The binder covers an exposed strand of its target, a DUF4387 domain-containing protein, along with basic side chains on one side of that strand and a helical patch of tyrosine and leucine on the other.

The target sequence: MKAKKLGELAKTIRSKNAGVNKITFDIIFRDRATYEAVKLSRAITRASMAALYGIGQERISDFVEYDPGLAIKFTIFRRAPSGSAGDGDIFGAQQYAPLLDVPVMLRTTHP

The starting minibinder, 70 residues long: MEELIRLLRRAAREIGDMDILDELIDIVYEYLPEIEAEETDFDINWNGGNYSLTITFDEETGEYSVTLEQ

Structure prediction before any mutation:
Amino acid sequence: MKAKKLGELAKTIRSKNAGVNKITFDIIFRDRATYEAVKLSRAITRASMAALYGIGQERISDFVEYDPGLAIKFTIFRRAPSGSAGDGDIFGAQQYAPLLDVPVMLRTTHP
Amino acid sequence: MEELIRLLRRAAREIGDMDILDELIDIVYEYLPEIEAEETDFDINWNGGNYSLTITFDEETGEYSVTLEQ
């Protein structure tokens, strides 16, 4: 087993803002072998992404492993708590940044 | 779609990084309905580089505006 950072394994990590409530993340790999190895590692799941961003899993509206695109995609609700006086920008610039350092435990592959 | 691709090509040329153009085109094909519904911002880490892409669509004129920053 060897750990690598997700940012080193992915071709693209991007976030999309549209409207005020949702951020969609796309994690796209260069080849199927890497994509399948990352899926097998369980580094990227609904539960692990919720933990990474410090949110409950119910705030992740979609979580999709899109095989034809070699991509894992998920959407986070950024809704502020009701009655909050000030909420601050909990994501800041480059909302994908926490994803770059996610450790991925890779297995030695055999045919 | 031709106009948007032309604007993306122009933006890539302006930052001096024509290698990202195919990635930008893929984004537009994937998210065109959302792009036409509202101003859409993308933060992109591609091959280790960091990029910011903003696309605005004016419903009255049918025109796009594209900003790409590195």

Every structure and outcome here is computed, not measured. The binder's first strand pairs backbone to backbone with the target from K11 to N17, while its second helix lies over target R14 and K16. Each step modifies the incumbent, the best design so far.

We begin with I44Y, at a strand isoleucine resting against target R14. Introduce it and what you get is a large decline in predicted binding. The model no longer places the binder reliably, so I can only suspect that the ring is too bulky here.

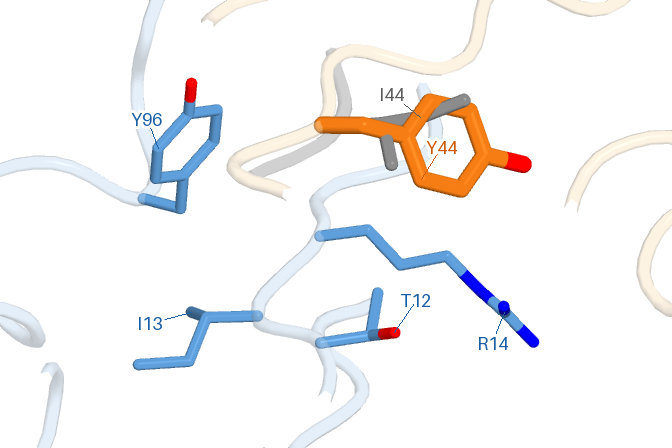
Binder I44Y with target T12, I13, R14 and Y96, the old side chain in gray, the new in orange and the target in blue. These views use one predicted model apiece and draw its polar contacts as dashes; a bond that most other predictions lack is treated as absent in the text.

Next come E34P, D41E and N47Q. Binder E34 grazes target K16, D41 pairs with the backbone of target N17, and N47 hydrogen-bonds to target K11 and R30. The result is likely a far poorer binder than the incumbent, with no trustworthy docking. Proline may disrupt the helix, but its effect cannot be separated from the others.

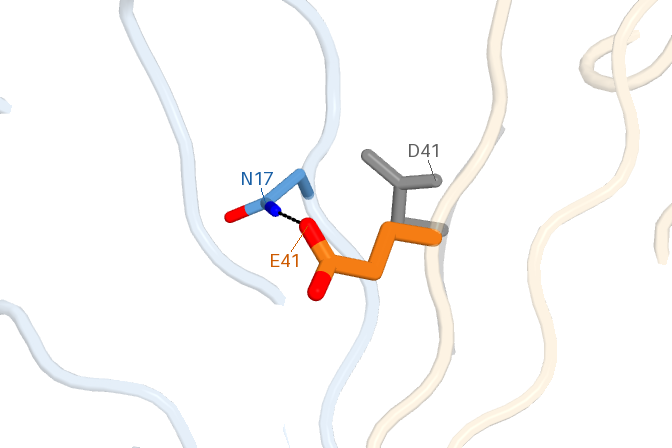
Binder D41E beside target N17.

E30Y, W46F and T56D arrive together. Binder E30 forms salt bridges with target R14 and K73, though near the acidic D26; W46 brushes target K11 and T12; T56 has no lasting contact. With these edits, predicted affinity slips. F46 now leans on target K11 and Y30 on target K73, but the salt bridges go, as does binder Y31's hydrogen bond to K73. The added packing probably fails to repay those losses.

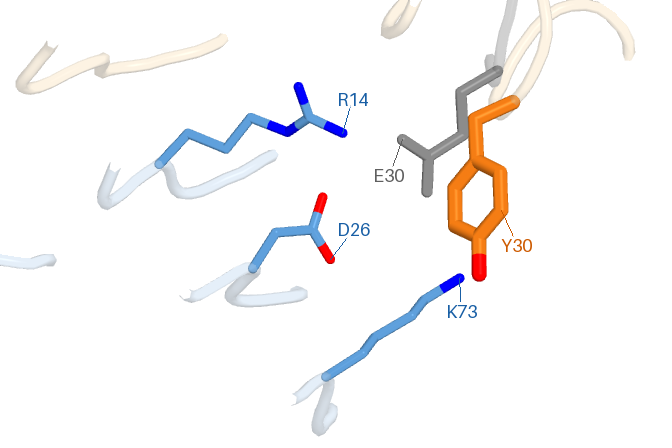
Binder E30Y among target R14, D26 and K73.

E38L replaces a loop glutamate that touches target A18 and hydrogen-bonds to the backbone of G19. Against the incumbent, it is predicted to leave a poorer binder. Leucine only skims G19, and its side chain cannot hydrogen-bond, which may loosen the loop.

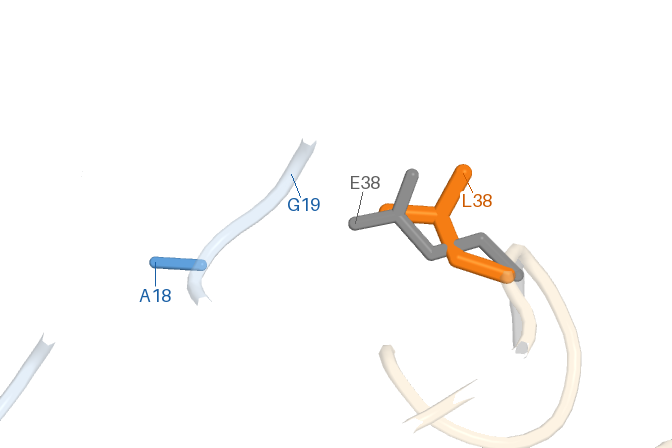
Binder E38L next to target A18 and G19.

Now take E23D, D43R and N45K. Binder E23 engages target K11, T12 and R14, while D43 and N45 pair with the target strand and lie against its Y96 patch. The combination greatly weakens modelled binding and leaves the placement uncertain. A shorter acid and added positive charge near a basic surface are both plausible causes.

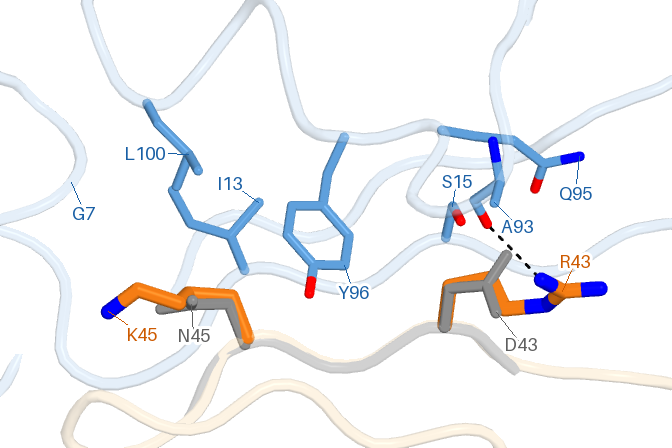
Binder D43R and N45K with target residues including I13, S15, Y96 and L100.

Y31A, E38Q and N45E follow. Binder Y31 lies on target K16 and hydrogen-bonds to D26 and K73; E38 holds target G19, and N45 meets target I13, Y96 and L100. The prediction for this trio is strongly unfavorable, and no dependable complex emerges. Losing the tyrosine could be costly, though this step does not isolate it.

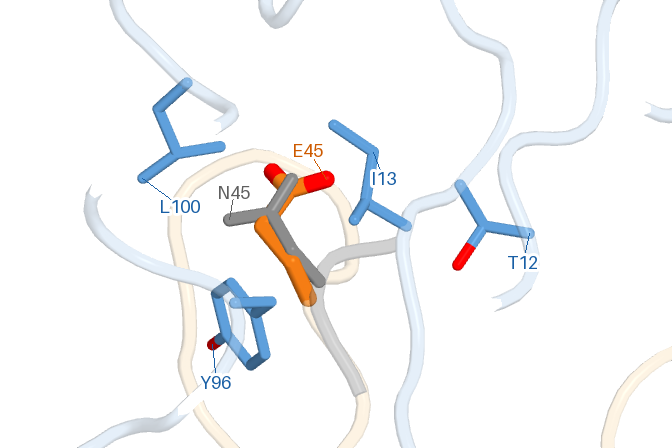
Binder N45E near target T12, I13, Y96 and L100.

E23R, E30G and E34P all fall in the binder's second helix, at glutamates facing target K11, R14, K16 and K73. Make them and you get a steep drop in predicted binding, without a credible binding mode. Charge repulsion and a helix destabilized by glycine and proline could each contribute.

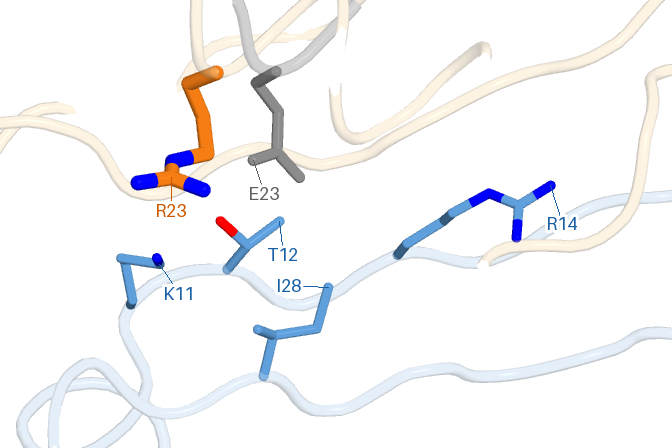
Binder E23R with target K11, T12, R14 and I28.

I27W enlarges a helix residue that sits against target R14. This is likely a much poorer binder than the incumbent. Its position is too uncertain to read contacts from, but as with binder I44, I infer that there is little room around R14.

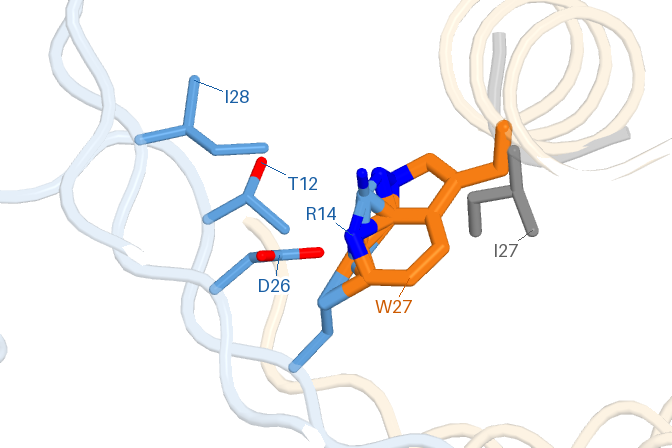
Binder I27W amid target T12, R14, D26 and I28.

Still on the starting design, we have D41R, W46H and N50G. Binder D41 pairs with target N17, W46 lightly touches target K11 and T12, and N50 hydrogen-bonds to target Y96. Here computed affinity climbs, and all three edits pass into the new incumbent. H46 settles against K11 and hydrogen-bonds to T12, while R41 keeps the backbone pairing. G50 gives up the bond to Y96, and binder E23 loses its salt bridge to K11. Histidine's new contacts are a tempting explanation, but the gain belongs to the set.

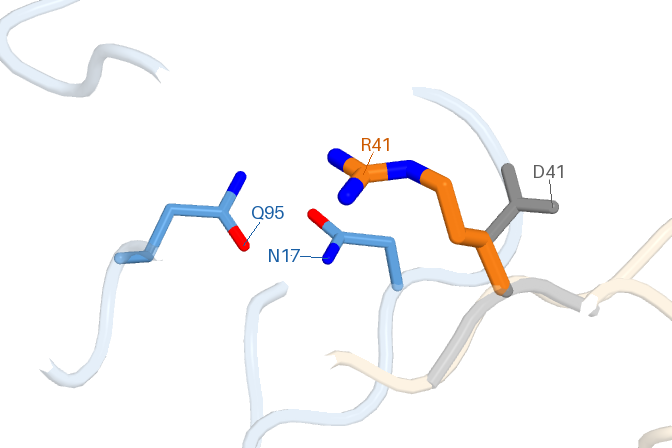
Binder D41R alongside target N17 and Q95.

D43Y alters a strand residue that pairs with target S15 and touches Y96. It is predicted to leave the binder far poorer than the incumbent. The binder docks differently, with Y43 pairing to target I13 and contacting G7, Y96 and L100. The ring may be pulling the strand out of register to reach that hydrophobic patch.

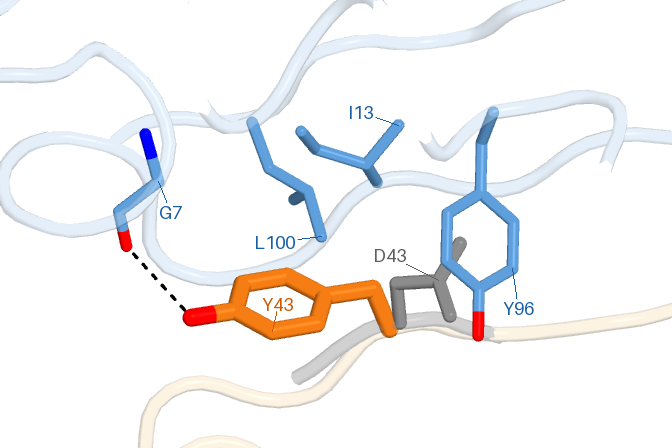
Binder D43Y with target G7, I13, Y96 and L100, the old binder laid onto the new pose.

N45Y changes the residue that already pairs with target I13 and rests on Y96 and L100. It has essentially no effect on predicted binding, so the incumbent keeps N45. Tyrosine adds packing against target G7 and I13, while binder H46 trades its packing on target K11 for a hydrogen bond to that residue's backbone. The ring evidently fits, but the contacts do not explain why it gains nothing.

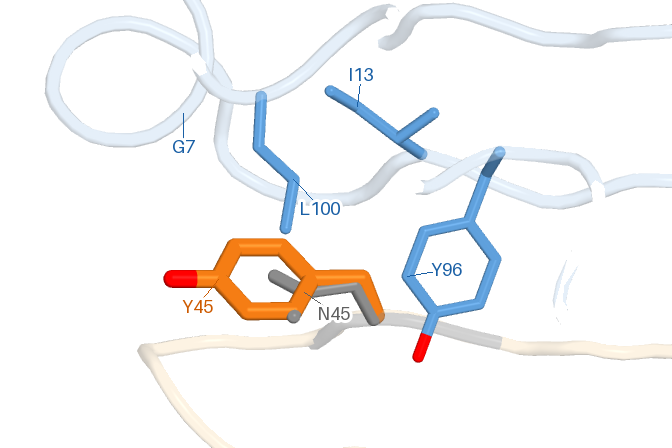
Binder N45Y beside target G7, I13, Y96 and L100.

R41Y replaces an arginine whose only steady contact is backbone pairing with target N17. The prediction is favorable, and Y41 joins the incumbent. It retains the pairing, lies against N17 and adds another backbone hydrogen bond to it. Binder E39 also bonds to N17 through its backbone, and binder E34 gains a salt bridge with target K16. The ring seems to seat this whole end of the interface more snugly.

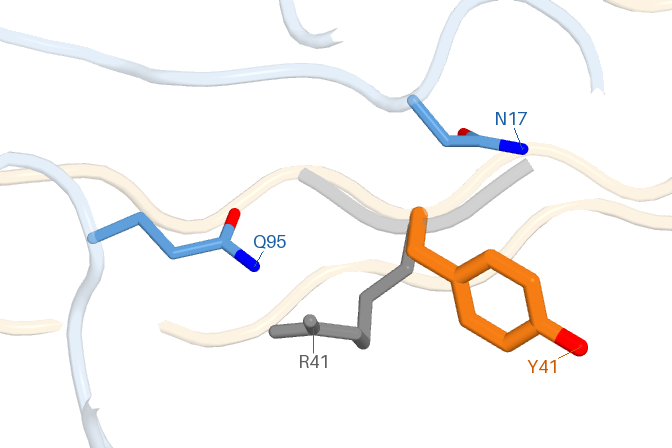
Binder R41Y with target N17 and Q95.

Consider E23M, E38K and Y41W, at residues that hold target T12 and R14, G19, and N17 respectively. Introduce them and predicted binding falls sharply. The new side chains still touch those partners, but the polar bonds of E23 and E38 disappear, as do the extra bonds to N17 and binder N47's bond to target R30. Packing alone appears a poor substitute, though no single edit can be blamed.

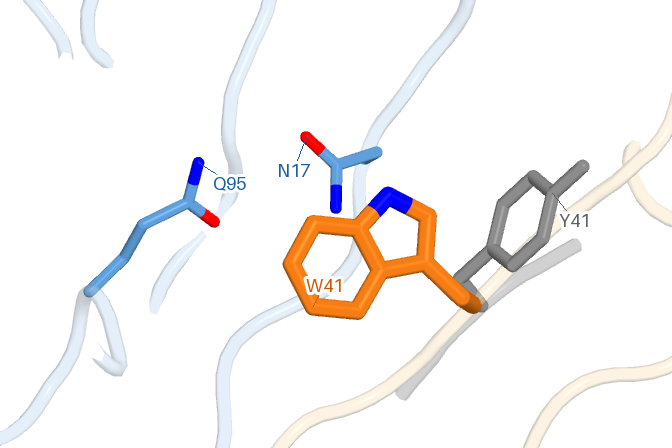
Binder Y41W near target N17 and Q95.

E23V, on its own, removes the glutamate that hydrogen-bonds to target T12 and forms a salt bridge with R14. The design is likely a far weaker binder than the incumbent. Valine scarcely reaches either partner, and binder E39 loses its bond to target N17. This suggests that position 23 needs glutamate's reach, its charge, or both.

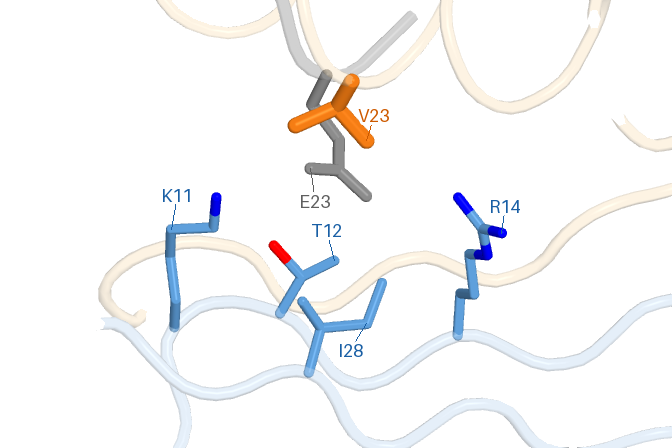
Binder E23V among target K11, T12, R14 and I28.

E38H swaps out the carboxylate bonded to the backbone of target G19. With this edit, modelled affinity drops a long way. Histidine finds no stable contact, and binder E39 and Y41 each lose a backbone hydrogen bond to target N17. Together with the leucine result, this suggests that glutamate anchors the loop.

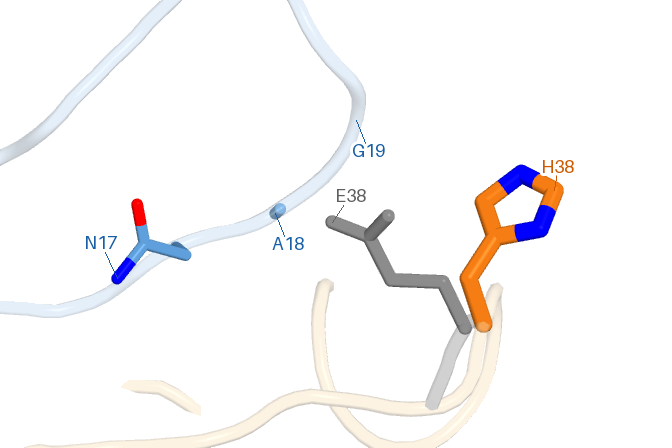
Binder E38H with target N17, A18 and G19.

D43F puts phenylalanine where aspartate pairs with target S15 and contacts Y96. Against the incumbent, it is predicted to leave a much poorer binder. The docking shifts, with F43 pairing to target I13 and nestling among G7, Y96 and L100. Since tyrosine behaves similarly, the ring is a likelier cause than the hydroxyl.

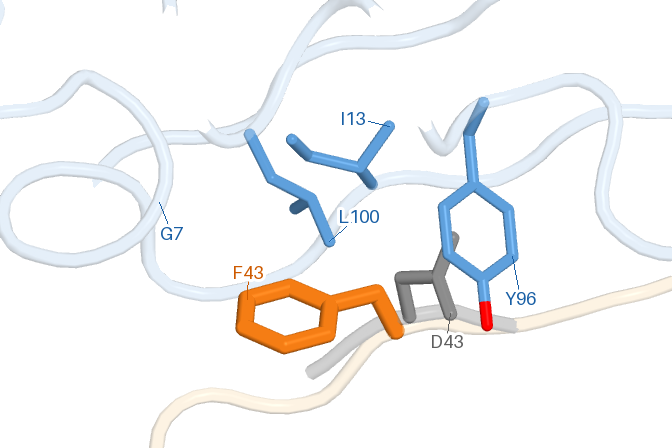
Binder D43F with target G7, I13, Y96 and L100, the old binder superimposed on the new pose.

The best design carries D41Y, W46H and N50G relative to the start. It is predicted to bind far better than the starting design, and its interface is modelled with confidence.

Its sequence: MEELIRLLRRAAREIGDMDILDELIDIVYEYLPEIEAEETYFDINHNGGGYSLTITFDEETGEYSVTLEQ

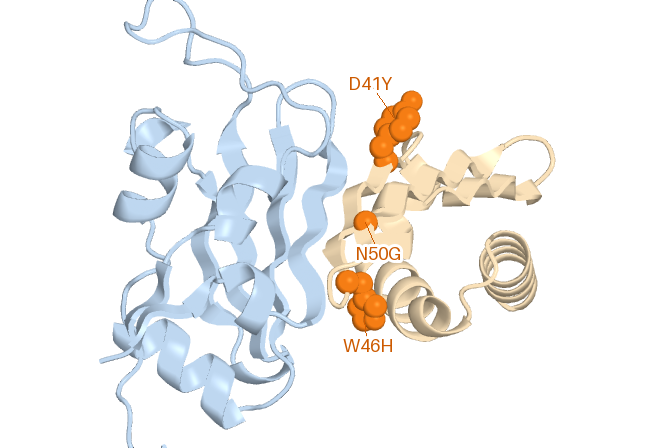
The whole final complex, with the target pale blue, the binder pale orange and side chains that differ from the start as orange spheres.

What the predictions favor is a binder strand held in register, with positions 41, 43, 45 and 47 pairing to target N17, S15, I13 and K11. Tyrosine suits position 41, and histidine at 46 belongs to a favorable combination. Position 45 accepts asparagine or tyrosine, whereas 43 does best with its small aspartate. Around the strand, the models favor glutamate at 23 for target T12 and R14, and at 38 for the backbone of target G19. Binder E30 and Y31 also look worth keeping, on the weaker evidence of combined edits. The predictions argue against aromatic rings at 43, bulky replacements for the isoleucines at 27 and 44, removal of the anchoring acids and, more tentatively, proline or glycine in the helix that faces the target.